Designing a minibinder against a mycobacterial DUF2314 protein

A phenylalanine on a strand of the target, with a glutamate nearby, gives this site its mix of greasy surface and charge. The target is a DUF2314 domain-containing protein from Mycobacterium, and the binder was a helical protein of 88 residues. All structures and outcomes here were computed, with designs judged at their predicted interfaces, and none was measured.

Target sequence: MLAAVFGAGSPVVPMMHDDALNAASQRARSKLPALRALFNNGLAPGGFLLLKAPFDAADGVREWMWVEVSSWTDDAITGFLVNEPASSLDLHAGQTVEVAESTVFDYMHKRSDGVIDGNETERLICSRLN

Starting binder: DDDDDDDDDDKEEIKRMKKEVKILLNELEKLEEKKPDPEDRAKIRYFEAQFYFLKSIFDTTDDDKIKKILFDILVDNAEEALEEIKKK

The two are predicted to dock like this:
């Protein structure tokens, strides 16, 4: 339950009929141009920017993972995985990966004062847990 | 009647867990200052993300039982991360 909230490789049921979750993702995706500008202008000390993106194994397993942004040019994002996959993916925490901007599902921006902006999709999932 | 006793126990446990999580977070932040290798840096970042995200949820909920569960998970995750990093 809470492992899925923190982006562990939960086998998420297809979300094609979850209108609220899809709307939250679309709001997050609409902010990507501003987040690119924010990142490229320099994050404040103590802040970080994570993007949630899909990774597919050869056997068809898909896992949603958090990637800490290290560079963002055009529509290509390079970053570091912040967690280990829960699935059979041949990836590991700290590994450098590339993410297509078009595949981003959500973001999390921690500001230097500790305020979290974003991650609305997990906030929604958490609100459904009683 | 006696319902307030259960609320006081939950609030006291949450206060204890919050203090413990802050201690663990401070230790992880000190390790980050030592410029750890990429895997350890990722573990620290993952815990920081979990901590600040859950804090934002805690600030918007009044359910002490949910808070206890989330802090317990944070304590477990922080202790695991510290132990794995310190093994190196």

The binder's second helix lay across the target's strand residues F48, E68 and M108 and ran on to a target helix bearing E122, R123 and C126. Its third helix touched the target's L2. Each round made swaps in the binder and was compared with the baseline, the best design up to then.

Round 1 tried F53Y+I57Q, both in the second helix. F53 had packed against the target's F6, N119, E122 and R123, and I57 against its C126. The model rated the variant far less likely to bind. Y53 reached only the target's V5 and N119, and Q57 found no steady partner. Adding polarity to two hydrophobic contacts probably cost packing.

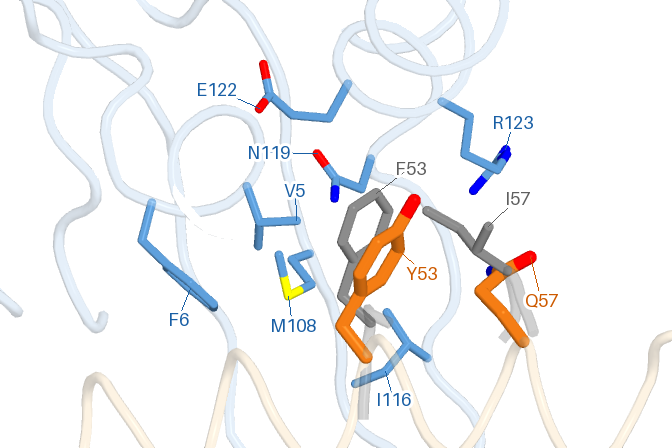
F53Y+I57Q, with old side chains gray, new ones orange, and target residues including V5, F6, N119 and R123 blue. Here and below, any dashes link polar atoms that lie close in one sampled model; the text counts only contacts that most of the models share.

Round 2 paired E48K+F53M, changing the same ring and a second-helix glutamate that rested on the target's F48. Predicted binding became much less likely. K48 made no lasting contact, and M53 traded the ring's partners for the target's M108. A flexible methionine may fill that space poorly, though the charge reversal could also have mattered.

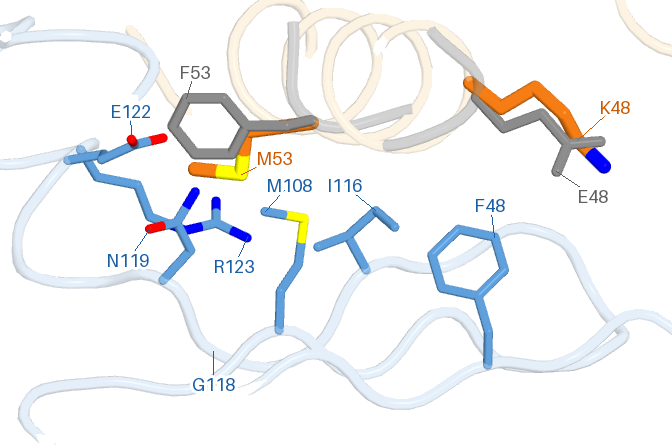
E48K+F53M beside the target's F48, M108, N119 and R123.

In round 3, A49L+F53L again replaced the ring, along with an alanine tucked against the target's F48 and M108. This design was less likely to bind, by the model. L49 touched the target's W66 and M108, while L53 touched its V5, F6, E122 and C126. The binder's S56 lost its hydrogen bond to the target's R123, suggesting that the new shapes seated the helix less well.

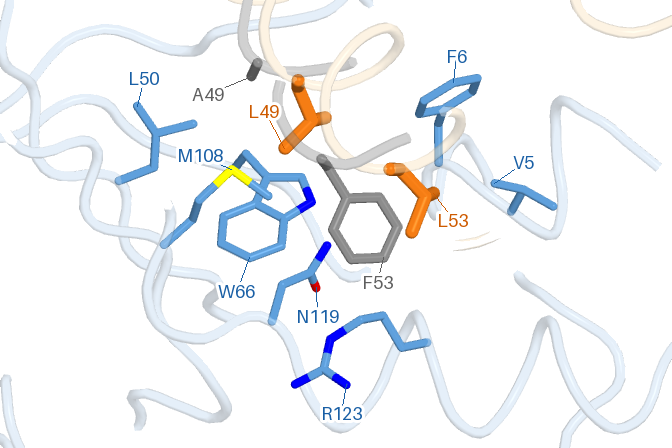
A49L+F53L among the target's F6, W66, M108 and R123.

Round 4 brought R41H+E48Y to the second helix, where R41 formed a salt bridge with the target's E68 and E48 leaned on its F48. The modelled chance of binding fell. H41 packed on the target's F80, and Y48 stayed on its F48. Histidine is shorter than arginine and mostly neutral, so the missing salt bridge is a plausible cause.

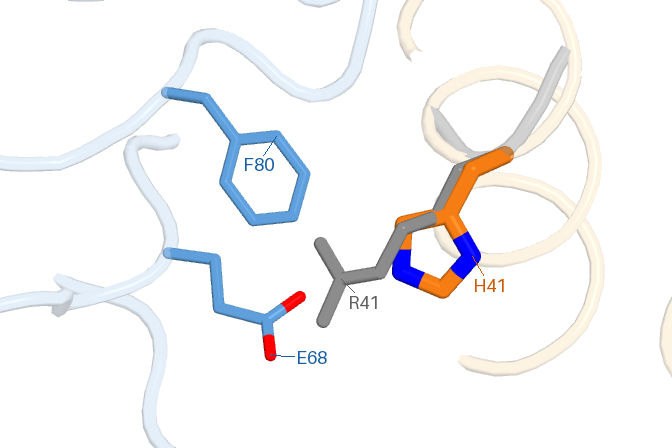
R41H with the target's E68 and F80.

Round 5 tested K43R+L74V. K43, in the second helix, only grazed the target's V82, and L74, in the third, had no steady contact. The model found this design far more likely to bind, and it became the baseline. Neither new side chain gained a partner, so their own contacts do not explain the result. Elsewhere, the binder's loop residue D63 hydrogen-bonded to the target's N130, and its I66 and L70 packed on the target's S127 and C126. Perhaps the third helix had settled differently.

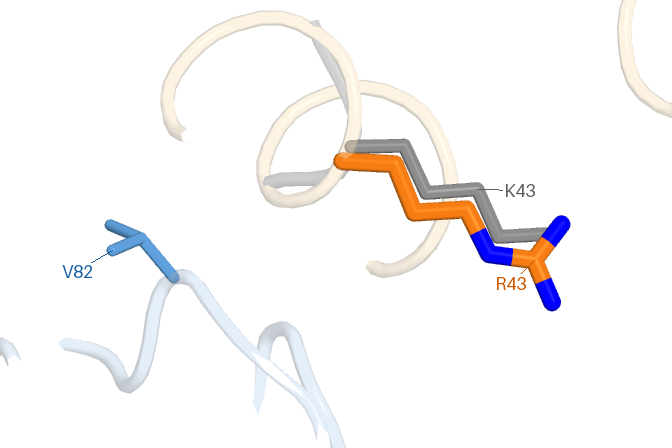
K43R next to the target's V82.

Round 6 introduced E48D+L70M. E48 sat on the target's F48, and L70, in the third helix, on its C126 and L129. The predicted likelihood of binding hardly moved, and the baseline stayed. D48 formed a salt bridge with the target's K110, and M70 kept leucine's partners. Both swaps preserved the general chemistry, which may be why they were tolerated.

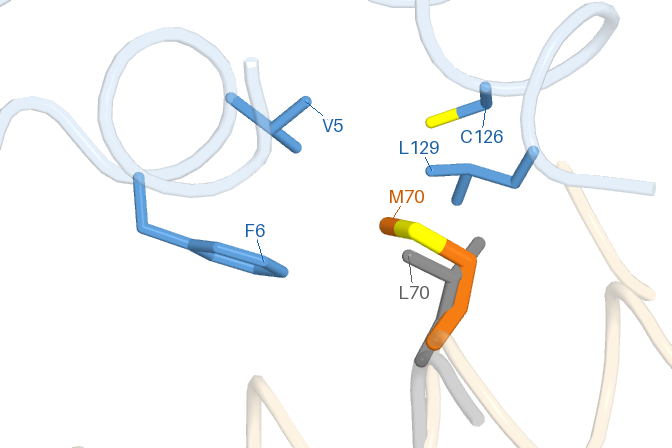
L70M near the target's V5, F6, C126 and L129.

Round 7 combined A42K+S56P in the second helix. A42 nestled against the target's V82 and A93, and S56 hydrogen-bonded to its R123. Binding was far less likely in the model. The binder shifted, with K42 against the target's F80 and hydrogen-bonded to its G94 backbone, and P56 on its E122, R123 and C126. Lysine may have crowded a close approach, and proline both strains a helix and lacks serine's hydroxyl.

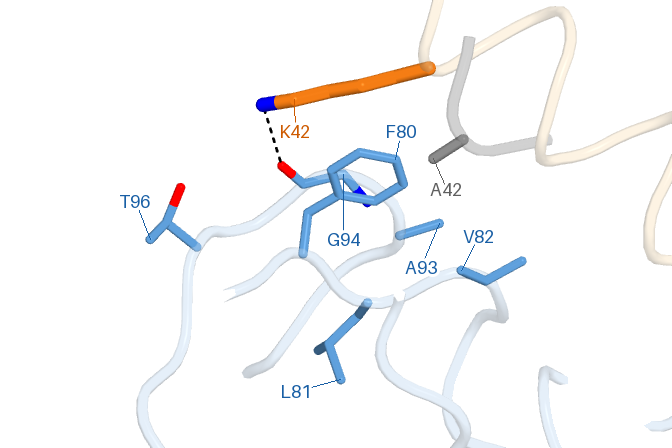
A42K among the target's F80, V82, A93 and G94.

Round 8 made E39R+Y52W, also in the second helix. E39 lay near a like charge, the target's E84, while Y52 packed on its K110, G114 and I116. By the model, the pair was less likely to bind. R39 and the binder's R43 both formed salt bridges with that glutamate, and W52 kept tyrosine's partners. However, the binder's I66 came off the target's S127, and its L70 off the target's L129. The larger ring may have disturbed the fit enough to outweigh the better charge match.

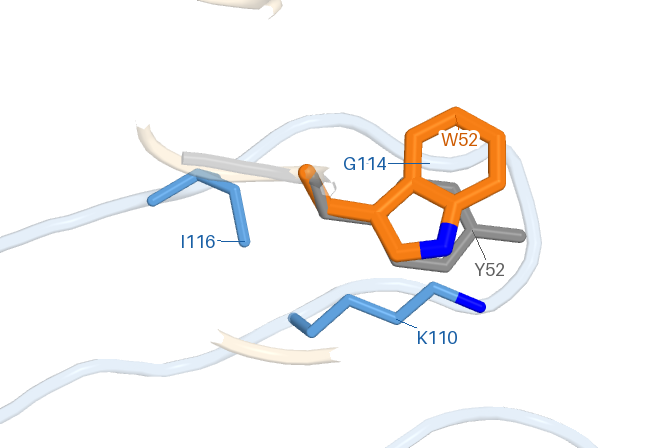
Y52W against the target's K110, G114 and I116.

For round 9 the swaps were R45F+V74G. R45, midway along the second helix, packed on the target's F48, E68 and V82 and formed a salt bridge with that glutamate; V74 had no regular partner. The computed chance of binding dropped sharply. F45 kept the packing and added the target's L50, but could not pair with the charge. Glycine may also have loosened the third helix.

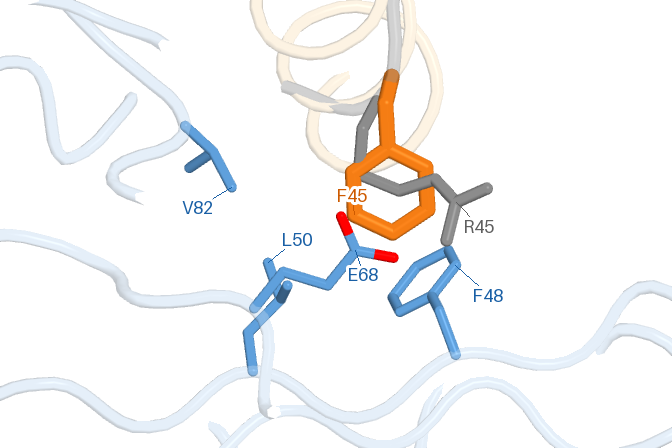
R45F with the target's F48, L50, E68 and V82.

Round 10 applied D63E+I66A. D63 held the loop's hydrogen bond to the target's N130, and I66, in the third helix, packed on its S127 and L129. The model judged binding much less likely. Both new side chains barely reached the target, and the binder's L70 lost its packing too. This end of the interface seemed to depend on side chains of suitable length and bulk.

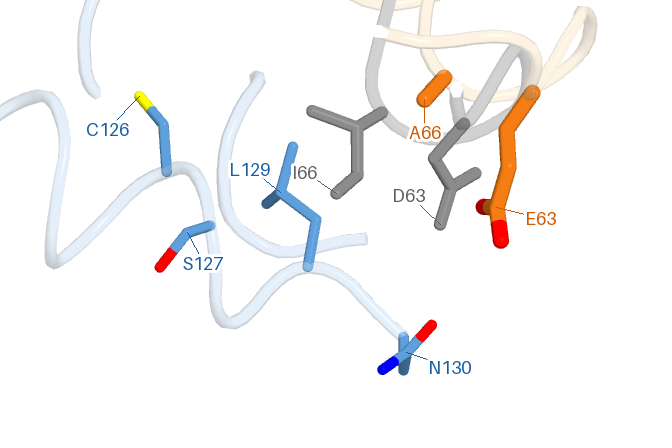
D63E+I66A by the target's C126, S127, L129 and N130.

Round 11 took up E39Q+A42G, changing the glutamate near the target's E84 and the alanine on its V82 and A93. The design was about as likely to bind as the baseline, by the model, and was not carried forward. Q39 hydrogen-bonded to the target's E84 and packed on its A93, while G42 merely brushed the surface. Relief of repulsion may have offset the lost methyl group.

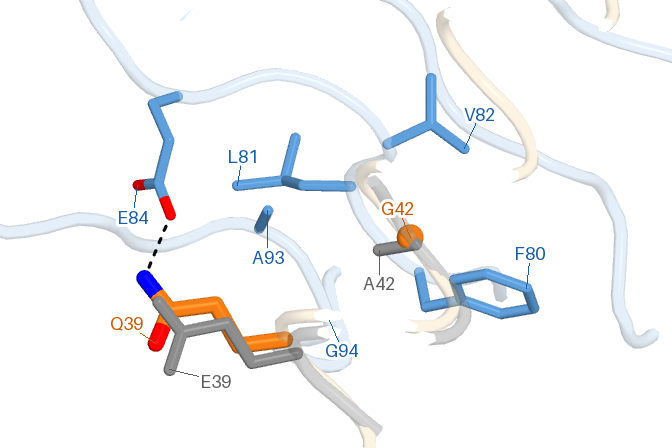
E39Q+A42G near the target's F80, V82, E84 and A93.

Round 12 joined A42G+Y52W, replacing that alanine and the tyrosine on the target's K110, G114 and I116. The model put the chance of binding far lower. G42 again made only glancing contact and W52 kept the same partners, but the binder's D63 and I66 let go of the target's N130 and S127. Tryptophan had now twice accompanied losses at that end, hinting that its bulk disturbed the seating.

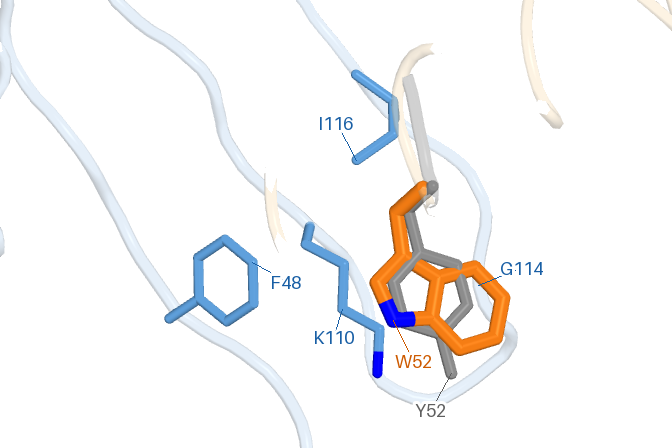
Y52W with the target's F48, K110, G114 and I116.

Round 13 tried R45S+F53Y. R45 bridged to the target's E68, and F53 packed on its F6, N119, E122 and R123. The result was far less likely to bind, by the model, which could not place the binder reliably. With no contacts to read, one can only suspect that altering both central residues removed too much support.

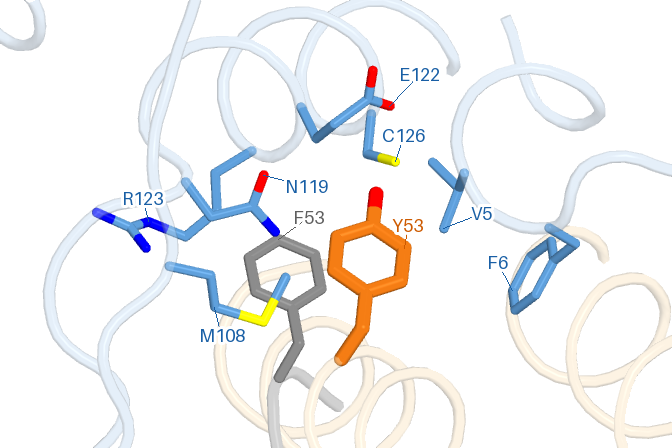
F53Y with the target's F6, N119, E122 and R123.

In round 14 came Y46T+S56I. Y46, in the second helix, rested on the target's V82 and N83, and S56 hydrogen-bonded to its R123. Predicted binding became far less likely. The binder moved, with T46 hydrogen-bonded to the target's V82 backbone and I56 packed on its R123 and C126. As with proline, losing the serine came with a shifted pose, so that small polar contact may help position the helix.

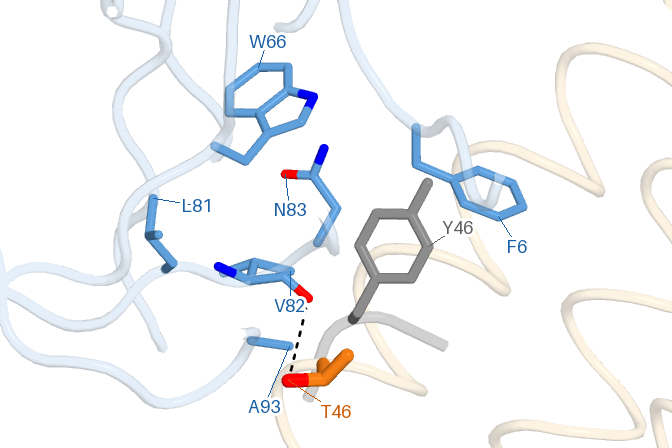
Y46T beside the target's F6, W66, V82 and N83.

Round 15 used R45Y+Y52L, replacing the arginine paired with the target's E68 and the ring on its K110, G114 and I116. The model made binding much less likely and gave no dependable arrangement of the complex. Tyrosine cannot supply arginine's charge and leucine lacks a flat face, but no contacts were available to test either explanation.

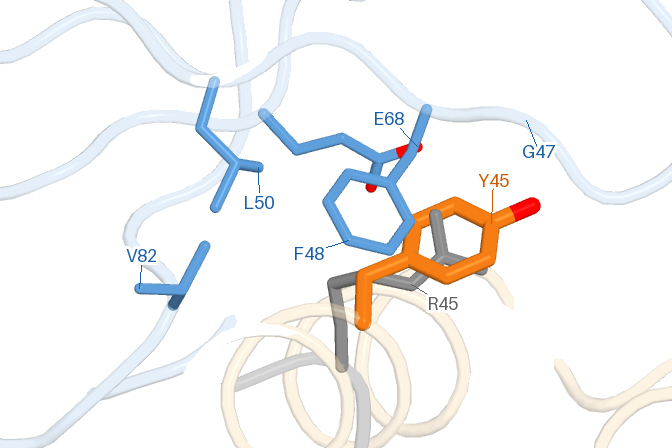
R45Y near the target's F48, L50, E68 and V82.

Round 16 examined Y46S+L70F. Y46 lay on the target's V82 and N83, and L70 on its C126 and L129. Modelled likelihood of binding fell steeply. The pose changed, leaving S46 on the target's V82 and F70 on its L129, and the binder's A49 slipped off the target's F48. Since flexible methionine had been tolerated at position 70, the rigid ring may have fitted poorly, though the serine cannot be excluded.

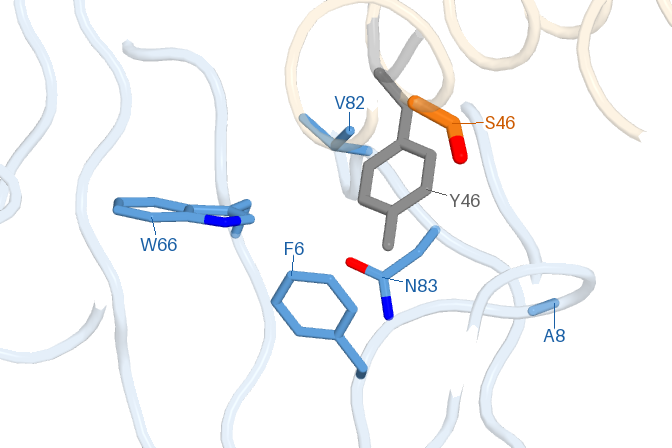
Y46S with the target's F6, W66, V82 and N83.

Round 17 paired E39R+Y46G, changing the glutamate facing the target's E84 and the tyrosine on its V82 and N83. This design was more likely to bind, by the model, and became the baseline. R39 formed a salt bridge with the target's E84 and packed on its H92 and A93, and the binder's R43 joined in on the same glutamate. G46 scarcely touched the target's V82. Turning repulsion into attraction is the natural explanation, but R39 had also appeared in a losing pair, and neither swap was tested alone.

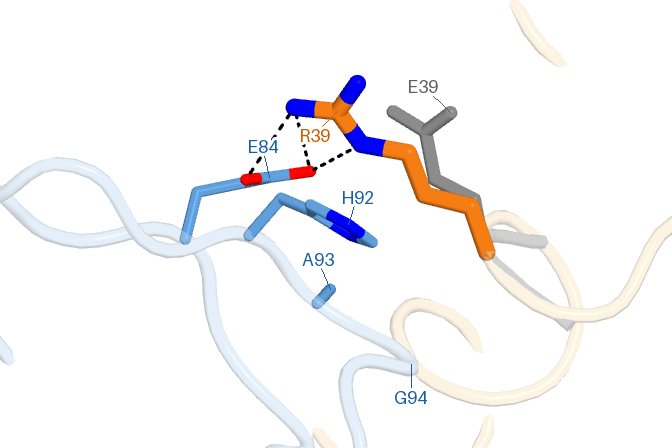
E39R with the target's E84, H92, A93 and G94.

Round 18 tested R45M+K86E. R45 still bridged to the target's E68, whereas K86, in the third helix, had no steady contact. The variant came out far less likely to bind in the model. M45 packed on the target's F48 and V82 but left its E68, and E86 stayed unengaged. Methionine mimics arginine's greasy stem without its charge, so the salt bridge again looked important.

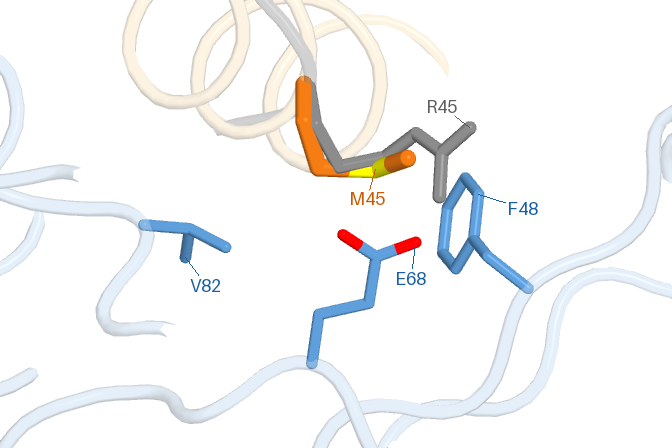
R45M beside the target's F48, E68 and V82.

Round 19 made Q50N+Y52W in the second helix. Q50 only skimmed the target's L2, and Y52 packed on its K110, G114 and I116. Binding was predicted to be much less likely. N50 picked up the target's F6 and W52 kept its partners, but the binder's I66, L70 and I73 each lost a contact. Once more, tryptophan may have unsettled the third helix from a distance.

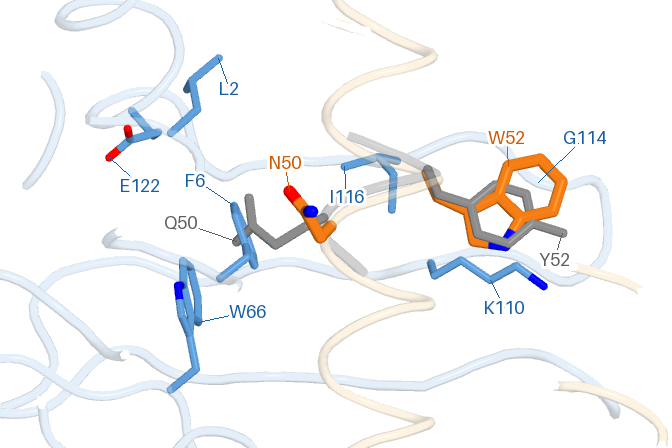
Q50N+Y52W with the target's L2, F6, K110, G114 and I116.

The best design overall came from round 17 and carried E39R+K43R+Y46G+L74V. By the model it was far more likely to bind than the start, and its interface was predicted with confidence.

Final binder: DDDDDDDDDDKEEIKRMKKEVKILLNELEKLEEKKPDPRDRARIRGFEAQFYFLKSIFDTTDDDKIKKILFDIVVDNAEEALEEIKKK

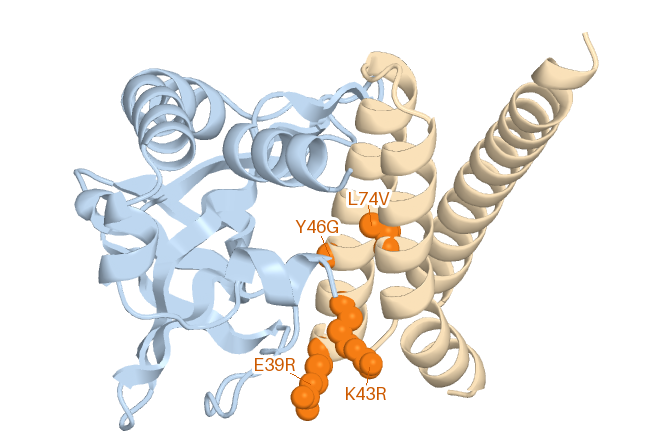
The final complex, with the target pale blue, the binder pale orange, and side chains that differ from the start as orange spheres.

Because swaps always came in pairs, the preferences at single positions remain inferences. The predictions favor arginine at binder position 45, lying over the target's F48 and V82 and pairing with its E68, and arginines at 39 and 43 facing its E84. They favor alanine at 42 and 49, where the helix comes close, tyrosine at 52 on the target's K110, G114 and I116, phenylalanine at 53 against its N119, E122, R123 and C126, and serine at 56 to hydrogen-bond with its R123. Position 46 did not need its ring in the final design.

Beyond the second helix, they favor aspartate at binder position 63 for the target's N130, and aliphatic side chains at 66, 69, 70 and 73 against its C126 to N130 stretch and N-terminus. The changes to avoid, by the model, are an uncharged residue at 45, tryptophan at 52, replacing the phenylalanine at 53 or the serine at 56, and trimming 66 while lengthening 63.